# Shaping a minibinder for DsrE

The target, intracellular sulfur oxidation protein DsrE from Methylococcales: MKFVIQIDASPHEAQAANTAYQFIKAALANGHHILLVFFYYDGVCNAQVSSFAGKDDLSGRWSALAREHGLDLVLCVSAAQRRGLVSAEGKDQGLLAPGFRIGGLGQWVDACLKADRILTFTS

The starting 65-residue minibinder: QIPLRELVRLIRSLKKLKKKFKGKDPKKIKKFIKKRLKKFYKPNKDEFGDEDYDEFKEAFKKYLQ

The two are predicted to dock like this:
Amino acid sequence: MKFVIQIDASPHEAQAANTAYQFIKAALANGHHILLVFFYYDGVCNAQVSSFAGKDDLSGRWSALAREHGLDLVLCVSAAQRRGLVSAEGKDQGLLAPGFRIGGLGQWVDACLKADRILTFTS
Amino acid sequence: QIPLRELVRLIRSLKKLKKKFKGKDPKKIKKFIKKRLKKFYKPNKDEFGDEDYDEFKEAFKKYLQ
Repeated sequence: MKFVIQIDASPHEAQAANTAYQFIKAALANGHHILLVFFYYDGVCNAQVSSFAGKDDLSGRWSALAREHGLDLVLCVSAAQRRGLVSAEGKDQGLLAPGFRIGGLGQWVDACLKADRILTFTS
Repeated sequence: QIPLRELVRLIRSLKKLKKKFKGKDPKKIKKFIKKRLKKFYKPNKDEFGDEDYDEFKEAFKKYLQ
């Protein structure tokens, strides 16, 4: 089954973001395909590198999952800009964990049109 | 910001429509989808960047072929 995942919840609201992470991990382990993981609204904060190491460093967990499975982790450029995670030109300034990339609404739409299921994890 | 919940609902609706009427009048379906897309875009125009709207339109154009 082909999934597209939208994550609107920040890591500080860890239940929804962590639930999405666990779902994606389980879906991949069961032979499903994740076409795209799209971070929108406060969800873009999941990519933020933490200067305080902790047990719930979700950005590092996302990076590892993406590296292991070739997962496509996409931050909405406008949401990232509004939250100061990228420059006004949409460029990473050292604030993003590895494995995340910047993308636009059209990539989200294209993935949604191809997917069997569209899932949204919100607060 | 662009209301992605409403966009997802539109996408799901259009996927159902295309599936239901597969092989029927494709010009009529294409015209209806374009009308719904414009109706979504107009109230949200200020939330789109120029590149985002062009990518948005191109994705739907490809899907309609």

The site centers on a largely hydrophobic stretch of target helix containing Leu105, Trp108, Val109, Cys112 and Leu113. Nearby lie the target's strand residues Gln6, Phe38 and Ile118, its loop residues Tyr40 and Tyr41, and polar Ser78, Arg82 and Asp110. The binder meets this surface mainly with its N-terminal loop and its first and third helices.

All structures and binding outcomes here are computed, not measured. We compare each candidate with the incumbent, the best design so far.

## 1. Q1H/K15Q/D52P

Q1H/K15Q/D52P is predicted to bind much more weakly than the starting design. Originally, binder Gln1 rests against target Tyr40, Tyr41, Ala79 and Arg82, Lys15 hydrogen-bonds to the target backbone at Cys112, Leu113 and Ala115, and Asp52 grazes target Leu105. The candidate has no reliable pose to inspect. Losing the lysine's charge could matter, as could placing proline in helix 3.

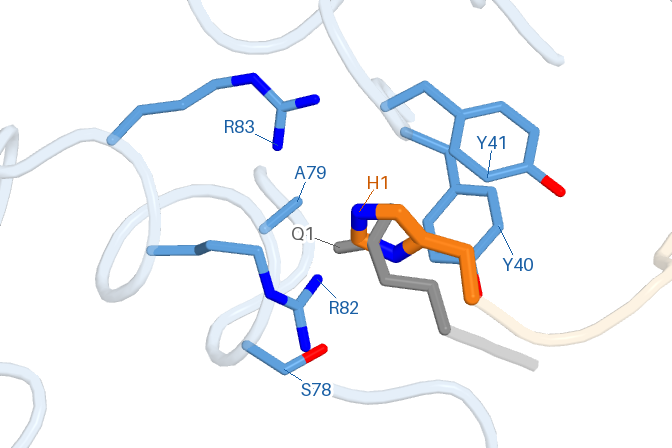
Q1H, with the old side chain in gray, the new in orange, and target residues including Tyr40, Tyr41 and Arg82 in blue. Here and below, any dashes link polar atoms that lie close in one sampled model; only those that persist from model to model count as bonds in the text.

## 2. P3Y/K62W

With P3Y/K62W, predicted binding is far weaker. In the incumbent, Pro3 only brushes target Tyr41, and Lys62 only brushes target Asp110. The new complex is too uncertain to interpret, though it suggests that lightly engaged positions do not necessarily accept large aromatic rings.

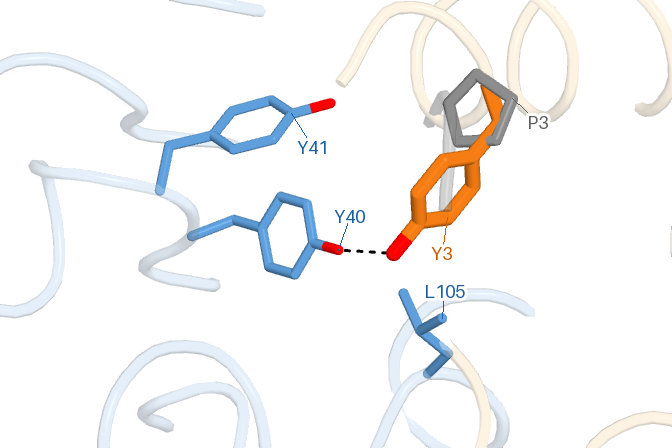
P3Y beside target Tyr40, Tyr41 and Leu105.

## 3. P26K/F56I

P26K/F56I is predicted to stabilize the complex greatly and becomes the incumbent. In helix 3, Phe56 lay against target Val109, whereas Ile56 reaches both Val109 and Leu105. A compact, branched side chain may fit better between these aliphatic neighbors. Binder position 26 stays off the interface, but replacing proline could help helix 2, so we cannot assign the credit.

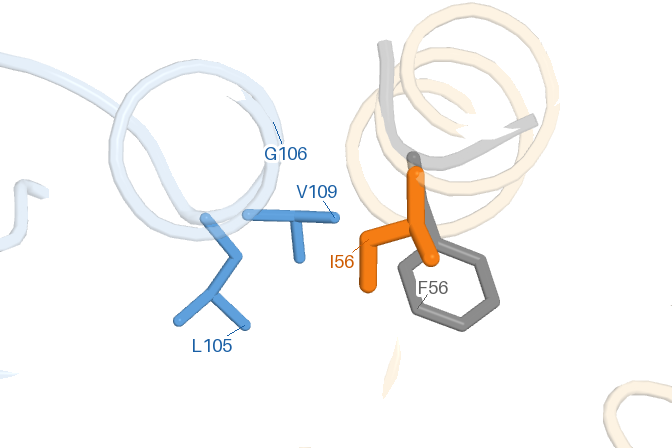
F56I with target Leu105, Gly106 and Val109.

## 4. I2V/I56W/A59R

I2V/I56W/A59R is predicted to bind more weakly. Binder Trp56 keeps target Val109 but loses Leu105, as we saw with phenylalanine. Arg59 trades alanine's packing on target Val109 and Asp110 for a salt bridge to Asp110 and a hydrogen bond to the Gly106 backbone. Val2 adds a backbone hydrogen bond to target Tyr41. These polar gains may not repay the lost hydrophobic fit.

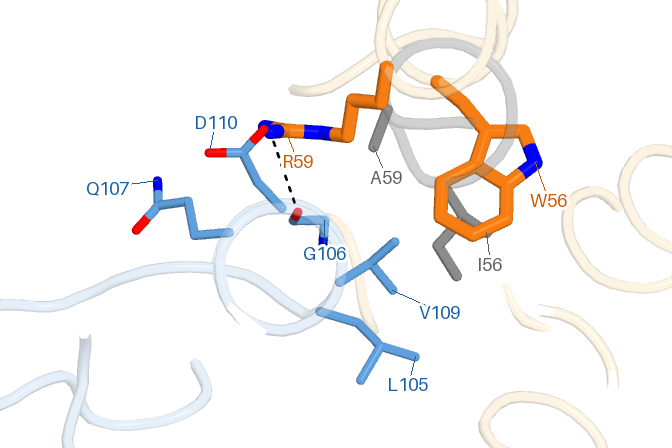
A59R and I56W near target Leu105, Gly106, Val109 and Asp110.

## 5. Q1N/L14F

Predicted binding is weaker for Q1N/L14F. At the binder's N terminus, the shorter Asn1 still touches target Tyr41 but no longer Arg82. In helix 1, Leu14 grazed target Leu113, while Phe14 makes no lasting contact, so its extra bulk adds nothing visible to the interface.

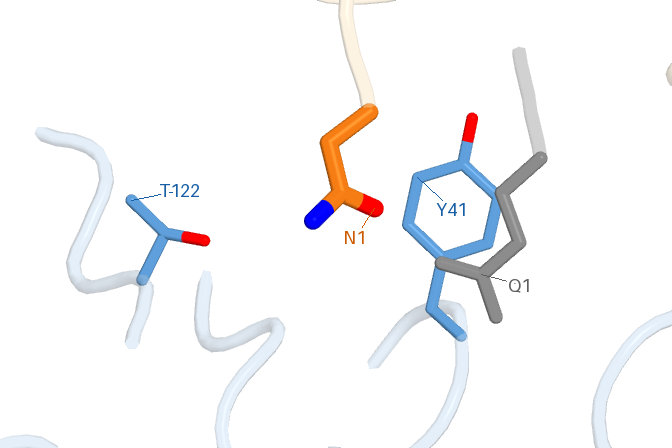
Q1N near target Tyr41 and Thr122, with the old binder overlaid on the new pose.

## 6. L4M/K62R

L4M/K62R is predicted to bind more tightly, and both substitutions carry forward. Binder Leu4 sat against target Tyr40, Leu105 and Trp108. Met4 keeps these, adds Gln6, Phe38 and Tyr41, and hydrogen-bonds to Tyr41 through its backbone. Its flexible chain plausibly follows this aromatic pocket better. Meanwhile, binder Arg62 turns lysine's glancing contact with target Asp110 into a salt bridge. Either change could drive the gain.

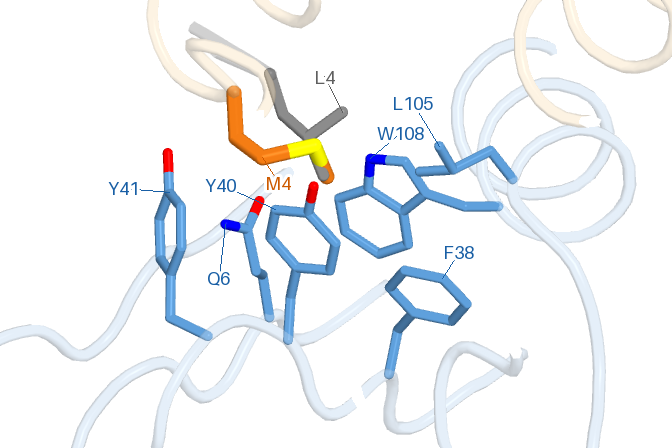
L4M among target Gln6, Phe38, Tyr40, Tyr41, Leu105 and Trp108.

## 7. Q1W/Y63W

Q1W/Y63W leaves predicted binding about the same, so the incumbent stays. Binder Trp1 gives up glutamine's contacts with target Tyr41, Arg82 and Arg83, while Trp63 covers target Leu113 just as tyrosine did. The binder's Ile2 lets go of target Tyr40 and Tyr41, but its Glu47 engages both, perhaps compensating.

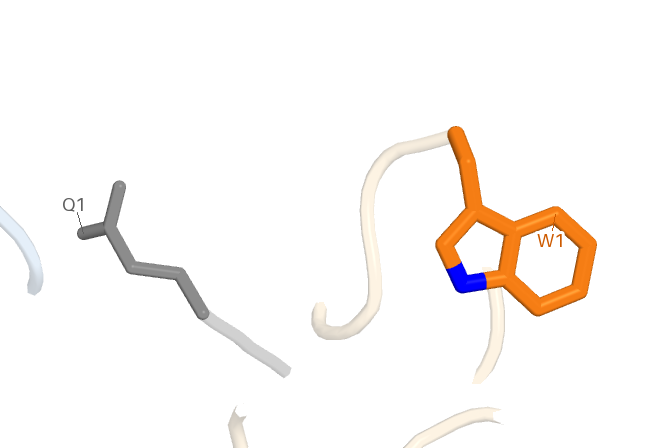
Q1W, with the old binder overlaid on the new pose and no target residue near enough to draw.

## 8. I2Y/G49T

For I2Y/G49T, predicted binding is essentially unchanged, and neither substitution is kept. Binder Tyr2 loses the backbone hydrogen bonds to target Tyr40 and Tyr41, and Thr49 lacks glycine's faint contact with target Ser78. Binder Glu47 again steps in at Tyr41, and Phe48 picks up target Leu105. The N-terminal contacts seem replaceable when another loop takes over.

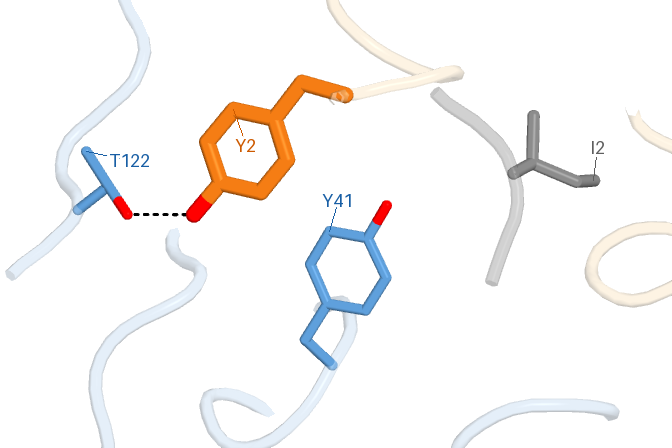
I2Y near target Tyr41 and Thr122, with the old binder overlaid on the new pose.

## 9. L14A/K34N/D52E

L14A/K34N/D52E is predicted to stabilize the complex, giving us a new incumbent. Binder Glu52 hydrogen-bonds to target Ser78 and leans on Leu105, but so did Asp52 in the previous incumbent. Neither Ala14 nor Asn34 holds a contact with the target, so the contacts do not clearly explain the gain. Glutamate's longer reach or greater helix propensity might contribute.

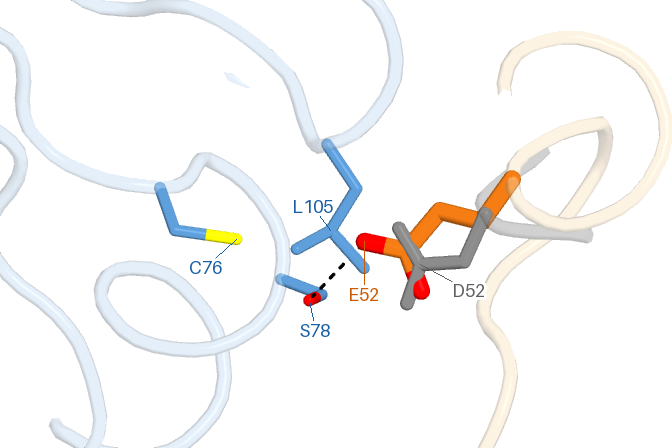
D52E beside target Cys76, Ser78 and Leu105.

## 10. L7V/R12I

L7V/R12I is predicted to destabilize the complex severely. In helix 1, Arg12 lay against target Ile118 and hydrogen-bonded to its backbone. Ile12 does neither, and its side chain has no donor to offer. Binder position 7 shifts from target Val109 to Trp108, and Met4 loses Gln6, Phe38 and its hydrogen bond to Tyr41. The whole helix may be seated differently.

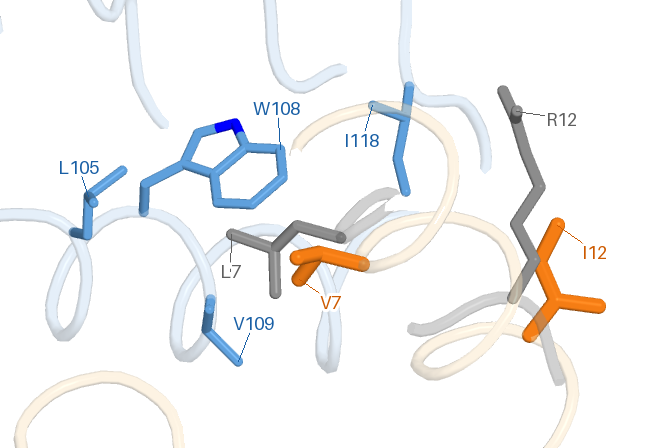
L7V and R12I with target Leu105, Trp108, Val109 and Ile118.

## 11. L7M/R62W

The prediction for L7M/R62W is weaker binding. Binder Met7 retains target Val109 and adds Trp108, but Trp62 cannot replace arginine's salt bridge to target Asp110 and disengages. Binder Met4 also loses target Tyr41. The extra packing apparently does not cover these losses.

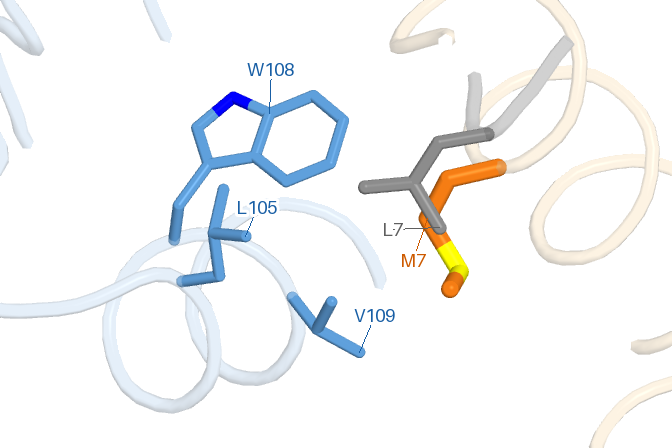
L7M against target Leu105, Trp108 and Val109.

## 12. P3Y/E52D

P3Y/E52D is predicted to bind far more weakly. Binder Tyr3 makes hydrogen bonds to target Tyr40 and Tyr41, but neighboring Ile2 loses its own, along with its packing on Leu105. Asp52 keeps target Leu105 and misses Ser78. Since aspartate reached that serine earlier, length alone is not the explanation. Both candidates containing Tyr3 fare badly, hinting that proline helps organize this loop.

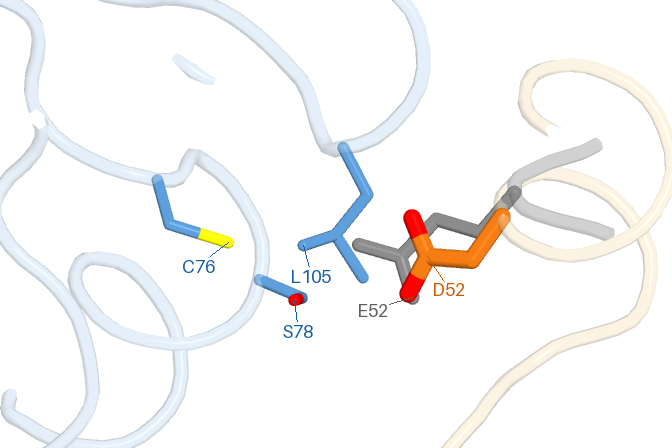
E52D beside target Cys76, Ser78 and Leu105.

## 13. I2L/K15Y

I2L/K15Y is predicted to destabilize the complex. Binder Lys15 hydrogen-bonded to the target backbone at Cys112 and Ala115 and lay along Leu113, whereas Tyr15 merely skims Leu113. An ammonium group probably suits the exposed carbonyls at the end of this target helix better than a ring does. Binder Leu2 also loses isoleucine's hold on target Tyr40, Tyr41 and Leu105.

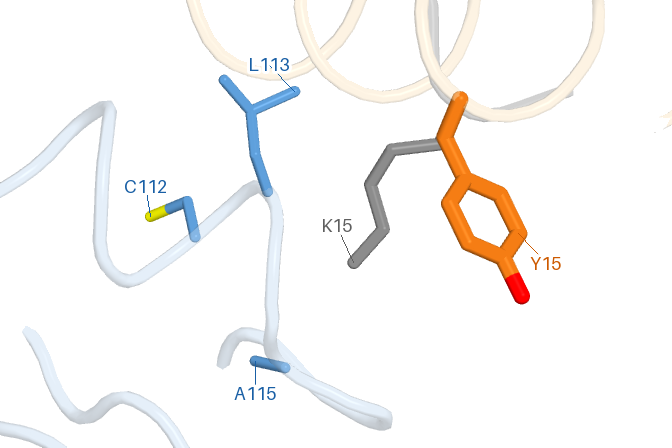
K15Y near target Cys112, Leu113 and Ala115.

## 14. E52R/R62Y

Predicted binding becomes much weaker with E52R/R62Y. Binder Arg52 only brushes target Val77 and Ser78, losing glutamate's hydrogen bond to the serine and its packing on Leu105. Tyr62 abandons the salt bridge to target Asp110. Helix 3 thus loses polar anchors at both ends, which may explain the size of the drop.

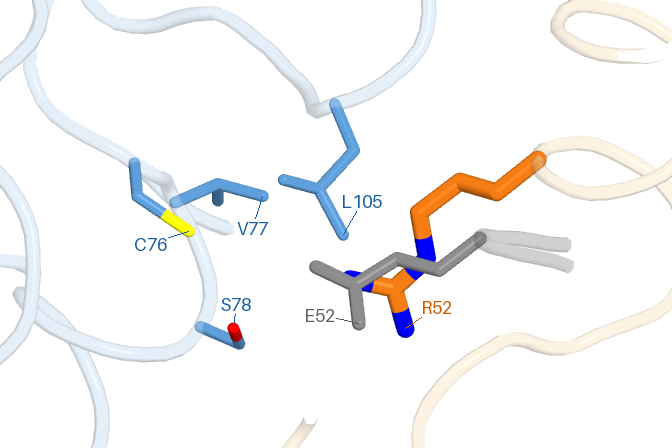
E52R with target Cys76, Val77, Ser78 and Leu105.

## 15. I2L/M4F

I2L/M4F is predicted to bind more weakly. Binder Phe4 touches most of methionine's pocket but loses target Phe38 and the backbone hydrogen bond to Tyr41. A rigid ring may adapt less well here. Binder Leu2 again comes away from the target, and Arg12 loses target Ile118, so the disturbance extends along helix 1.

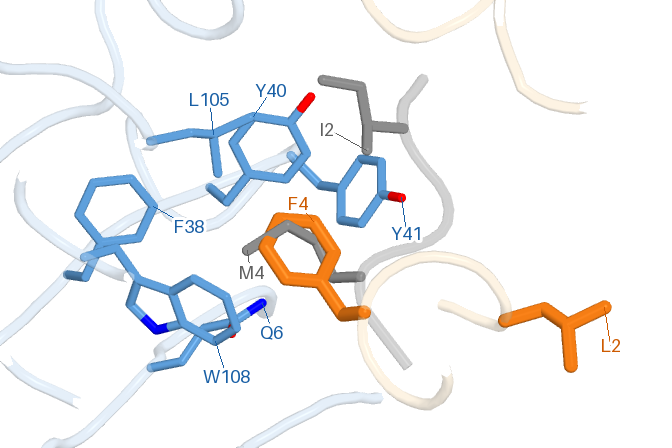
M4F and I2L near target Gln6, Phe38, Tyr40, Tyr41, Leu105 and Trp108.

## 16. V8K/R62H

For V8K/R62H, predicted binding is weaker. Binder Val8 rested on target Ile118, while Lys8 moves to Trp108 and hydrogen-bonds to Thr120, bringing a charge beside a hydrophobic patch. Binder His62, shorter than arginine and usually neutral, makes no bridge to target Asp110. Met4 also slips from target Gln6 and Phe38.

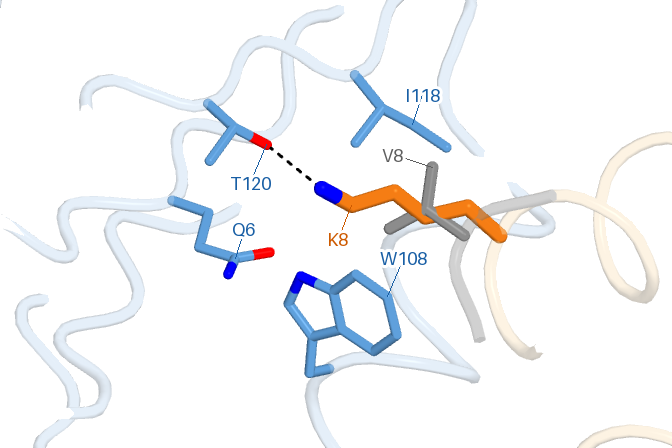
V8K among target Gln6, Trp108, Ile118 and Thr120.

## What DsrE asks of a binder

The best design is candidate 9, which carries L4M/L14A/P26K/K34N/D52E/F56I/K62R. It has a confidently modelled interface and is predicted to bind much more tightly than the starting design.

Its sequence: QIPMRELVRLIRSAKKLKKKFKGKDKKKIKKFINKRLKKFYKPNKDEFGDEEYDEIKEAFKRYLQ

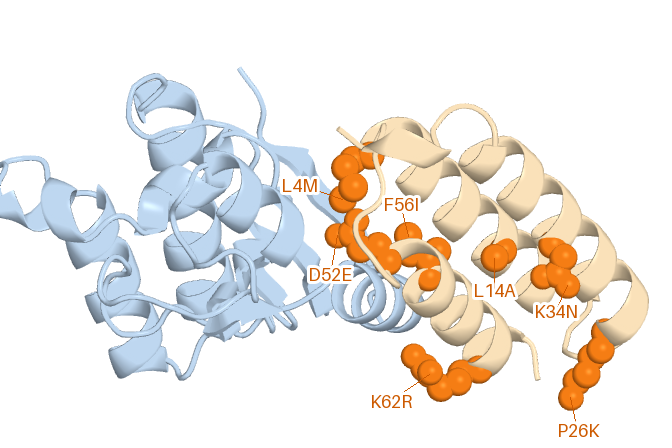
The final complex, with the target in pale blue, the binder in pale orange, and side chains that differ from the start as orange spheres.

Because substitutions always come in groups, preferences at single positions remain inferences. The predictions favor a closely fitted hydrophobic center. Flexible methionine at binder position 4 fills the pocket around target Phe38, Tyr40 and Trp108, and compact isoleucine at 56 spans target Leu105 and Val109. Binder Leu7, Val8, Ile11, Ala59 and Phe60 complete the packing over target Val109 through Ile118, with an aromatic residue at 63 covering Leu113.

Around that center, the predictions favor long, charged binder side chains with specific partners: Arg12 for the target's Ile118 backbone, Lys15 for its Cys112 and Ala115 backbone, Glu52 for Ser78, and Arg62 for Asp110. The binder's Ile2 holds target Tyr40 and Tyr41 through its backbone, although Glu47 can apparently stand in.

The predictions discourage replacing those charged anchors, placing large rings at binder positions 3, 4 or 56, and putting a charge at 8. They also warn against simply collecting contacts: helix 1 repeatedly gains packing on target Trp108 in candidates whose predicted binding is weaker, while Met4 or the polar anchors lose their hold.